# Nanobody substitutions at a helical patch on cyclin D1

A tryptophan on one helix stands out at this site on the cyclin N-terminal domain of human G1/S-specific cyclin-D1. Hydrophobic side chains lie to one side of it and a pair of glutamates to the other. The binder is a 123-residue nanobody (VHH). Nothing here rests on binding measurements, as every structure and effect is a prediction.

Target sequence: LRAMLKAEETCAPSVSYFKCVQKEVLPSMRKIVATWMLEVCEEQKCEEEVFPLAMNYLDRFLSLEPVKKSRLQLLGATCMFVASKMKETIPLTAEKLCIYTDNSIRPEELLQMELLLVNKLKWNL

Starting nanobody: EVQLVESGGGLVKPGGSLRLSCAASGFIFRIQEMAWFRQAPGKEREFVSAIDLSGRTYYADSVKGRFTISRDNAKNSLYLQMNSLRAEDTAVYYCARTKLINFGLGVEDFAYWGQGTLVTVSS

In silico complex, binder last:
């Protein structure tokens, strides 16, 4: 799992959304949220496919929609929520993910973002 | 329950050094951004230093080059090494934990605080 994060940093395609789509989100912020997502996946012992799939969702969404930096962790949590439902027998719950945000994100916010995420990715999960 | 307990404060002469410690419990320490703030008598609490979960460090201009923040995730501990201390560094120093990954370093970006440890720099 750690090797996948390192590979993202060194071999990731040029992600032009930092210049062309995003006004507030910087590469350093992506790295921080990605690190948080990885640590949560490891703490919860998620299937190894969950983190890379969640990052795929994150990058695809960021390529399509401007996101306020204050909402970036909500997006990251939502990407894990959806990826976990796709890959795991016992997926992460909204309540569990909110705990990892120190309850700064309510479950209803995560569910609203989930609908937006899935719609923007056109259910191509 | 979140708990942050500072220690290591004391009286020191100008030019001297102190090392502050903060013992953390009640949360998963390694996934949280942590910071030191300070409050001098009659003044507002001000940012001193922060360290994010990737290990990147941030410093107020007034302490840059003199203070070093670090963390030990195995011991759930945050540290502040303070060198070349000056009279204006006299303050109560607080360990703080962010609400979340919020990319801000103001007092309003932090949710949990310790009781503080007094640092007095005086000849």

Numbering runs sequentially along each chain and follows no antibody scheme. In the starting model, all three CDRs meet that tryptophan, target W36. CDR1 also reaches target E39, E43 and Y100, CDR2 rests on target T35, and CDR3 extends from target M29 and I32 to Q73 and the loop residue D102.

All substitutions are in the binder. Each variant is built from and compared with the current lead, initially the starting nanobody.

## Variant 1: I31V/L53M

I31 in CDR1 sits against target W36, E39 and Y100, while L53 in CDR2 touches target T35 and W36. With both replaced, computed binding goes down, and the pair is dropped. No reliable pose emerges. Packing around target W36 may suffer, but either substitution could be responsible.

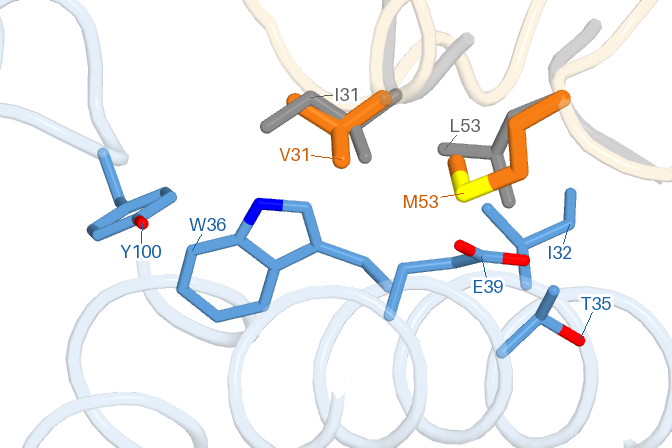
I31V and L53M near target I32, T35, W36, E39 and Y100, with old side chains gray, new ones orange and target residues blue. Here and below, any dashes link polar atoms that lie close in one sampled model; the description keeps to bonds found in a majority of the models.

## Variant 2: I31Y/R97K

This pair changes the same isoleucine along with R97 in CDR3, which forms a salt bridge with target D102. Predicted binding is probably weaker, so the starting design stays. The complex is too uncertain to show whether tyrosine fits or the shorter lysine still reaches the aspartate.

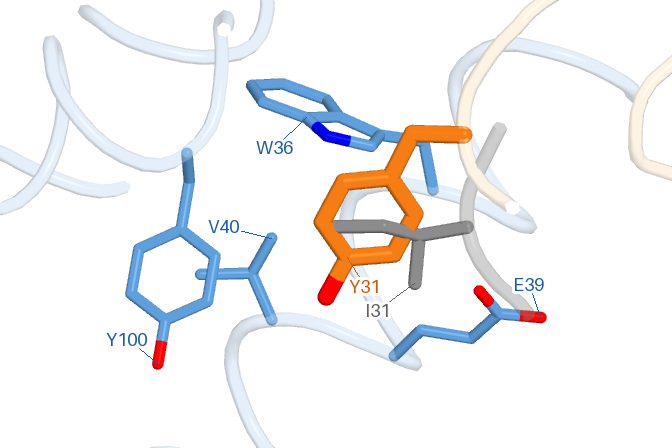
I31Y with target W36, E39, V40 and Y100.

## Variant 3: R30K/I31R

R30 in CDR1 forms salt bridges with target E39 and E43, next to where binder I31 meets target W36. Computed binding stays about level, and neither substitution is kept. Without a dependable pose, this is poor evidence that arginine can fill the isoleucine's place.

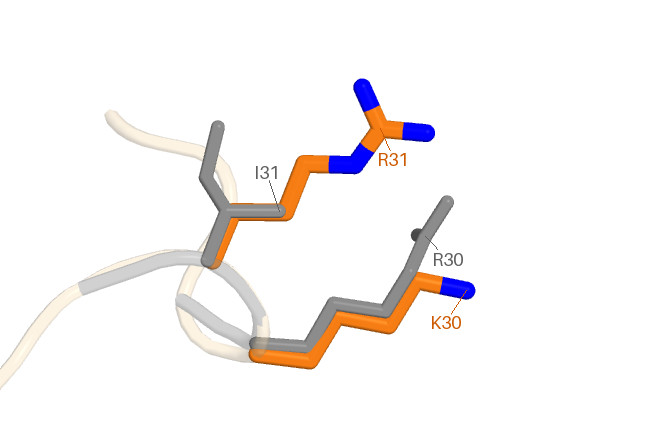
R30K and I31R, with the old binder laid onto the new pose and no target residue close enough to draw.

## Variant 4: L53Y/I101T

Binder L53 lies on target T35 and W36. I101 in CDR3 contacts target I32, W36 and Q73, and its backbone hydrogen-bonds to that glutamine. The pair is predicted to weaken binding and is discarded. The new contacts are uncertain, though a bulky ring and a small polar side chain could each disturb hydrophobic packing.

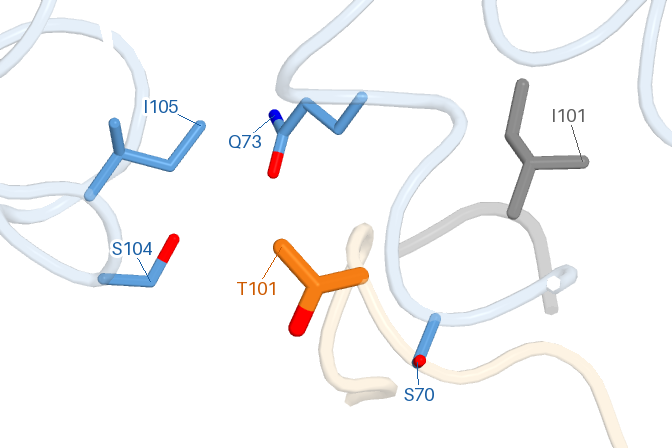
I101T with target S70, Q73, S104 and I105, the old binder overlaid on the new pose.

## Variant 5: I101L

Here the isoleucine facing target I32, W36 and Q73 becomes its isomer. Predicted binding is stronger, making this the current lead. Leucine retains those contacts and the backbone hydrogen bond, while binder F103 gains target V33. Moving the branch point away from the backbone probably lets CDR3 settle better against the helix.

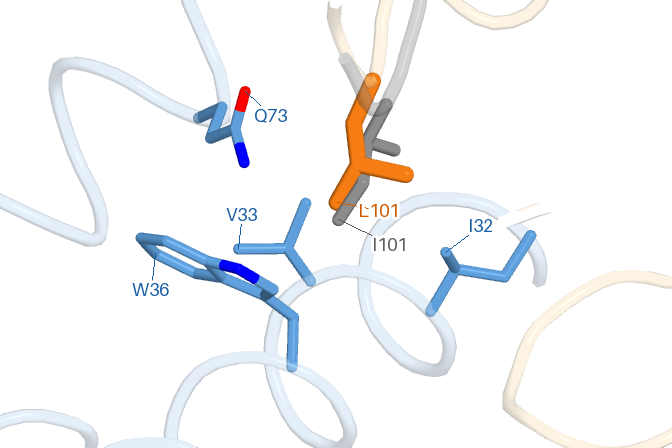
I101L among target I32, V33, W36 and Q73.

## Variant 6: Y58F/F103M

Y58 in CDR2 grazes target I32, whereas F103 in CDR3 spreads over target M29, I32, V33, K69 and L72. Computed binding goes up slightly, and both substitutions carry forward.

F58 has no stable contact, and M103 touches target S70. Binder N102 now rests on target M29 and hydrogen-bonds to its backbone, while binder I31 loses target Y100 and binder L100 loses target Q73. These trades do not clearly explain the gain.

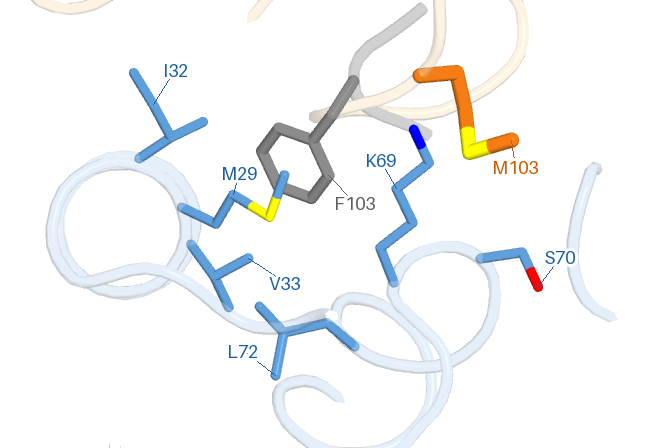
F103M with target M29, I32, V33, K69, S70 and L72.

## Variant 7: R30K/L53G

Binder R30 pairs with target E39 and E43, and binder L53 now covers target I32, T35 and W36. Predicted binding is far weaker, and the current lead stands. No trustworthy pose is available. Removing a central hydrophobic side chain seems the likelier cause, although the pair does not isolate it.

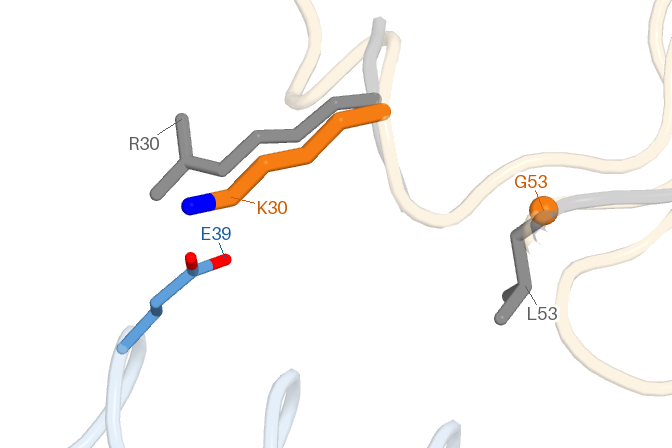
R30K and L53G with target E39, the old binder overlaid on the new pose.

## Variant 8: I28H/S54I

I28 in CDR1 touches target E43 and Y100, while S54 in CDR2 skims target K31 and I32. Computed binding hardly moves, so neither is retained. H28 keeps only target Y100, I54 packs against target K31, I32 and T35, and binder I31 regains target Y100. Gains and losses may cancel.

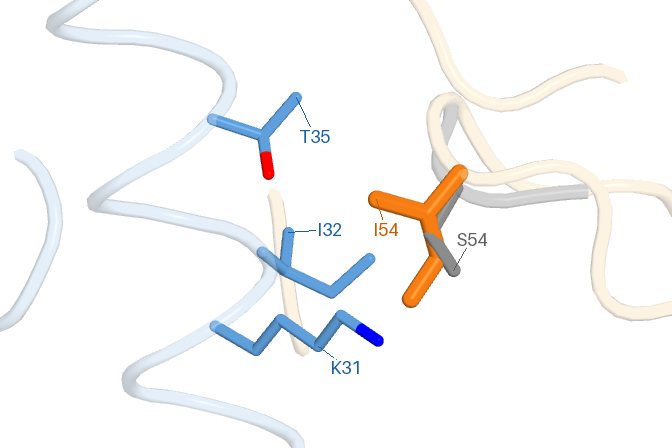
S54I beside target K31, I32 and T35.

## Variant 9: Q32Y

Q32 in CDR1 makes only glancing contact with target Y100. With tyrosine there, predicted binding is essentially unchanged, and the current lead remains. The nanobody adopts a different pose in which Y32 brushes target W36 and D102, apparently burying too little of its ring to help.

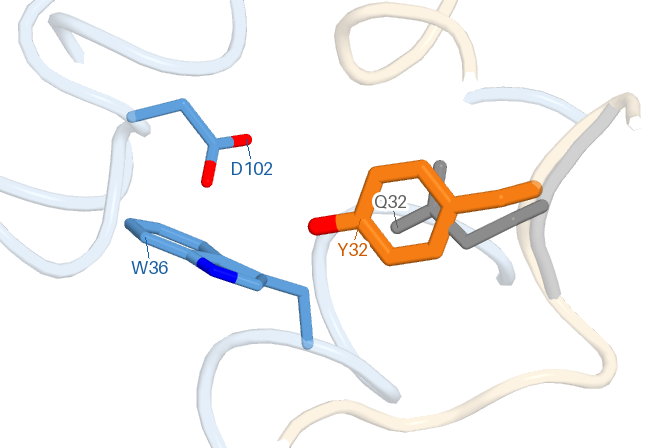
Q32Y with target W36 and D102, the old binder overlaid on the new pose.

## Variant 10: L100G/M103F

In CDR3, L100 touches target S104 and M103 touches target S70. The pair is predicted to strengthen binding and becomes the current lead.

The restored F103 covers target M29, I32 and L72, while G100 lightly contacts target Q73, T101 and D102. Binder N102 lets go of target M29. The ring may fill the hydrophobic patch better, and glycine may ease the loop's fit, but their contributions cannot be separated here.

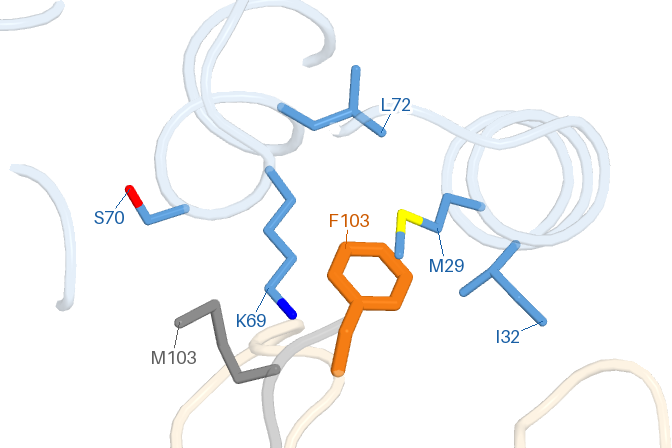
M103F with target M29, I32, K69, S70 and L72.

## Variant 11: G100R

Binder G100 sits just within reach of target Q73, T101 and D102. With arginine, computed binding goes down, so glycine stays. R100 touches target S104 and forms no salt bridge with the nearby aspartate. Despite some gains elsewhere, binder I31 loses target W36 and binder D52 loses target I32, suggesting that a long side chain here shifts the central packing.

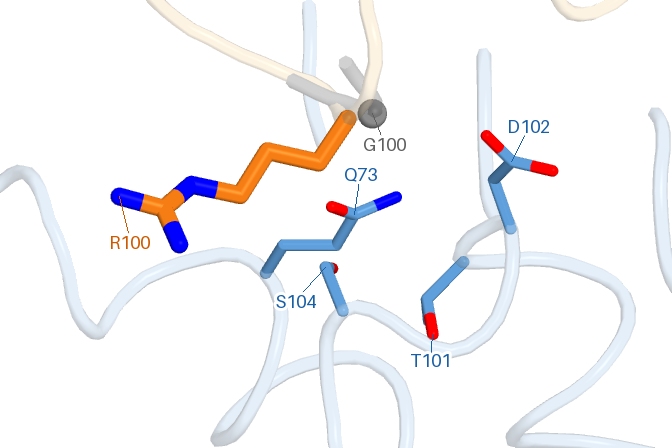
G100R near target Q73, T101, D102 and S104.

## Variant 12: F58Y/T98A

Binder F58 has no consistent partner, and T98 in CDR3 only grazes target D102. Predicted binding holds steady, and the pair is set aside. Y58 skims target I32, A98 skims target D102, and binder F103 picks up target V33. Both substituted positions look peripheral.

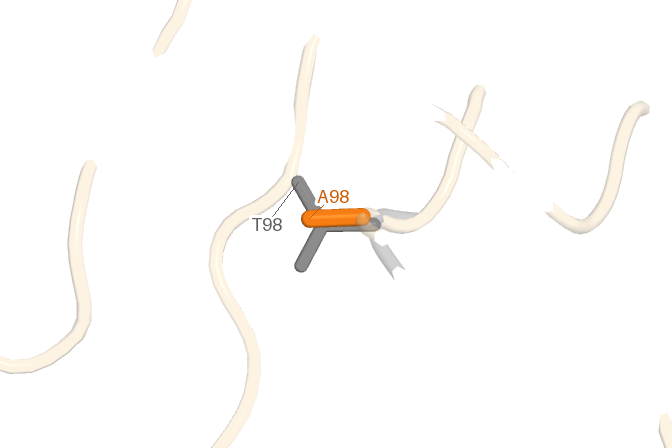
T98A, with no target residue close enough to draw.

## Variant 13: I28N/R30K

Binder I28 rests on target E43 and Y100, and binder R30 bridges target E39 and E43. Computed binding is about the same, leaving the current lead in place. N28 just reaches target E43, K30 pairs only with target E39, and binder L53 loses target W36. New contacts may compensate, including a hydrogen bond from the backbone of binder F103 to target K69.

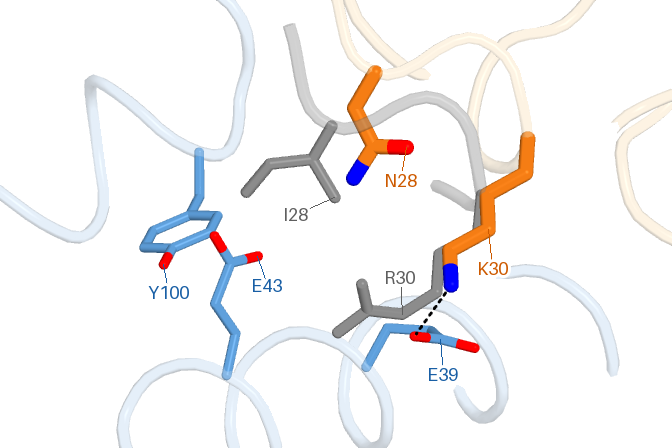
I28N and R30K with target E39, E43 and Y100.

## Variant 14: S54Y/L101W

Binder S54 lightly touches target K31 and I32, while binder L101 nestles among target I32, V33, W36 and Q73. Computed binding goes down sharply, and the pair is rejected. The nanobody cannot be placed reliably. Tryptophan plausibly overfills the space leucine occupies, though the tyrosine could contribute too.

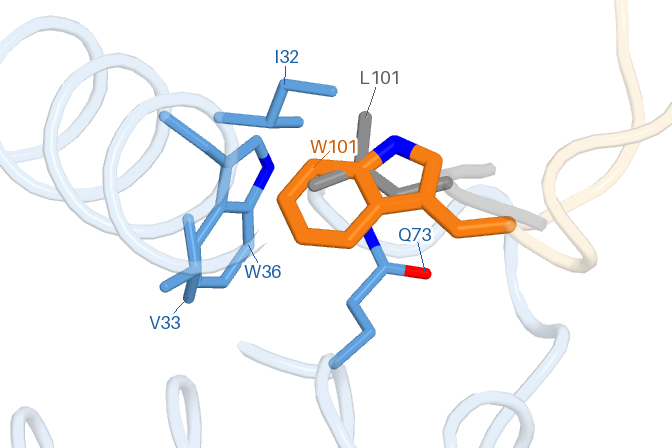
L101W among target I32, V33, W36 and Q73.

## Variant 15: I31V

In the current lead, I31 contacts target W36 and E39. Trimming it by one carbon is predicted to weaken binding, so isoleucine stays. V31 touches target T35 and W36, binder I28 trades target E43 and Y100 for E39, and binder R30 loses its salt bridge to target E43. In this pose, isoleucine seems to help position its CDR1 neighbors.

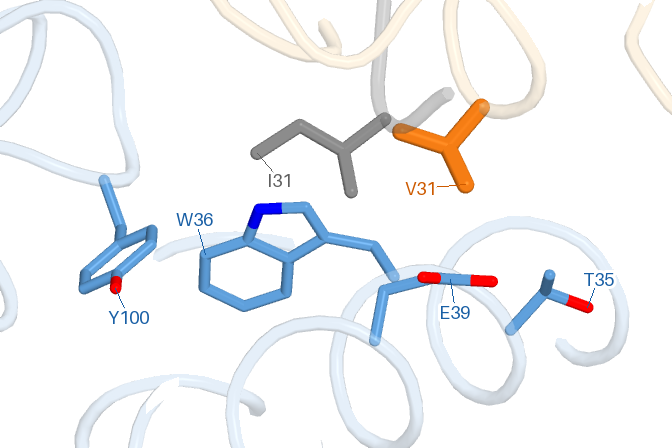
I31V with target T35, W36, E39 and Y100.

## Variant 16: T98A

Binder T98, in marginal contact with target D102, now changes alone. Predicted binding shows no real change, and threonine is retained. Alanine is equally marginal. Binder Y112 gains a hydrogen bond to target D102 and binder F103 gains target V33, so added contacts need not bring a benefit.

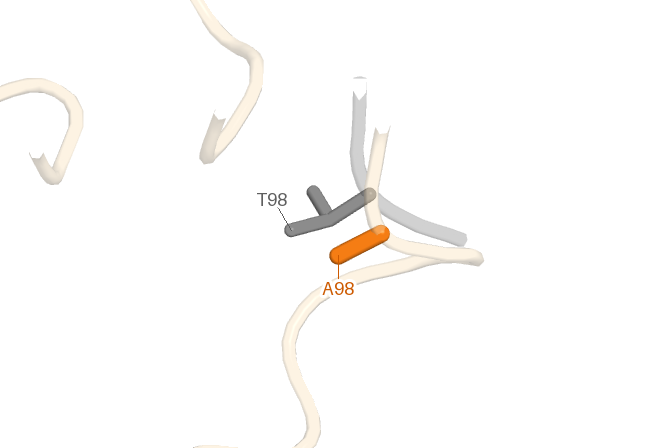
T98A, with no target residue near enough to show.

## Variant 17: Q32Y/S54A

Binder Q32 now brushes target D102, and binder S54 skims target K31 and I32. Predicted binding is slightly stronger, and both substitutions join the current lead. A54 packs against target K31, while Y32 only grazes target Y100 and D102. Alanine may suit the lysine's aliphatic stem, but Q32Y alone was tested on a different lead, so the credit remains uncertain.

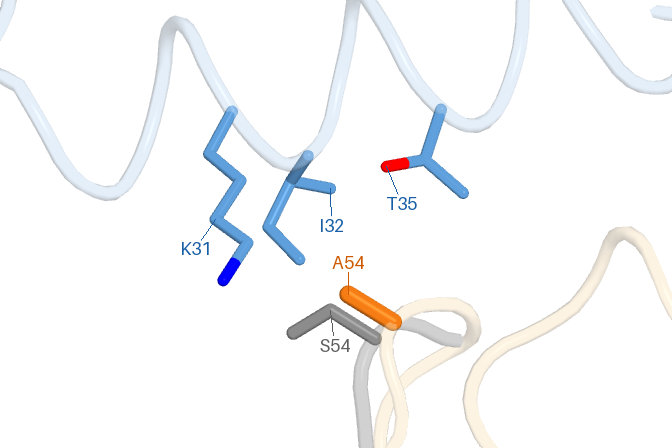
S54A beside target K31, I32 and T35.

## Variant 18: E33Q/R56G

E33 in CDR1 has no lasting target contact, and R56 in CDR2 leans on target S28. Computed binding goes up, and the pair is kept. Q33 lightly touches target I32, G56 has no steady partner, and binder A54 gains target I32. Removing two charged groups and some bulk may let CDR2 sit closer to the helix, though neither substitution is tested alone.

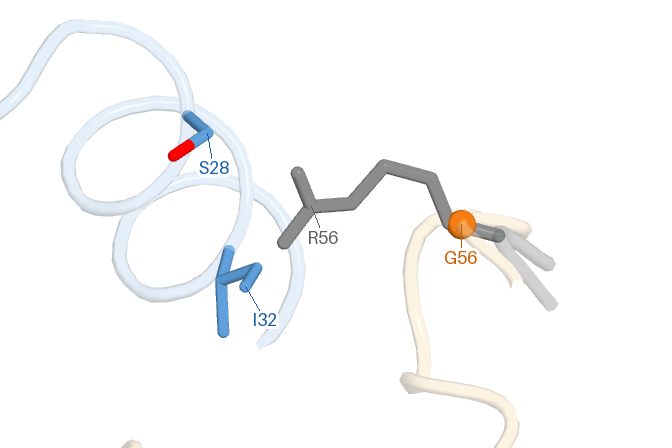
R56G near target S28 and I32.

## The design with Q32Y/E33Q/S54A/R56G/Y58F/L100G/I101L

Variant 18 is the best overall. Its predicted binding is far stronger than the starting nanobody's, and its interface is modelled with confidence.

Final sequence: EVQLVESGGGLVKPGGSLRLSCAASGFIFRIYQMAWFRQAPGKEREFVSAIDLAGGTFYADSVKGRFTISRDNAKNSLYLQMNSLRAEDTAVYYCARTKGLNFGLGVEDFAYWGQGTLVTVSS

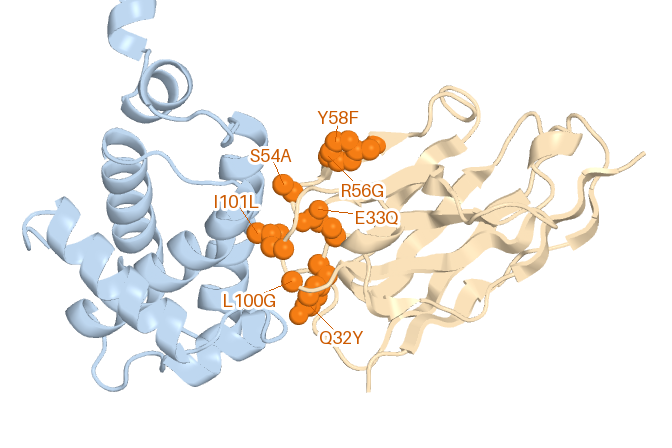
The whole final complex, with the target pale blue, the binder pale orange and side chains that differ from the start as orange spheres.

## What this target wants from a binder

The predictions favor medium-sized aliphatic side chains around target I32 and W36, supplied by binder I31, L53 and L101. Shape matters, as single substitutions favor leucine over isoleucine at binder position 101 and isoleucine over valine at 31. The ring of binder F103 extends this core over target M29, I32 and L72, although one lead accommodates methionine there.

Polar contacts line the edges. Binder R30 pairs with target E39 and E43, though lysine appears tolerable. In the final model, target D102 receives a salt bridge from binder R97 and hydrogen bonds from binder Y32 and the backbone of binder G100. Binder positions 28, 58 and 98 look permissive.

Beside the core, the best design uses small or neutral residues: Q33, A54, G56 and G100, each introduced as part of a pair. The predictions argue against arginine at binder position 100 and valine at 31. With less certainty, because the evidence comes from paired substitutions, they also disfavor glycine, methionine or tyrosine at 53, and threonine or tryptophan at 101.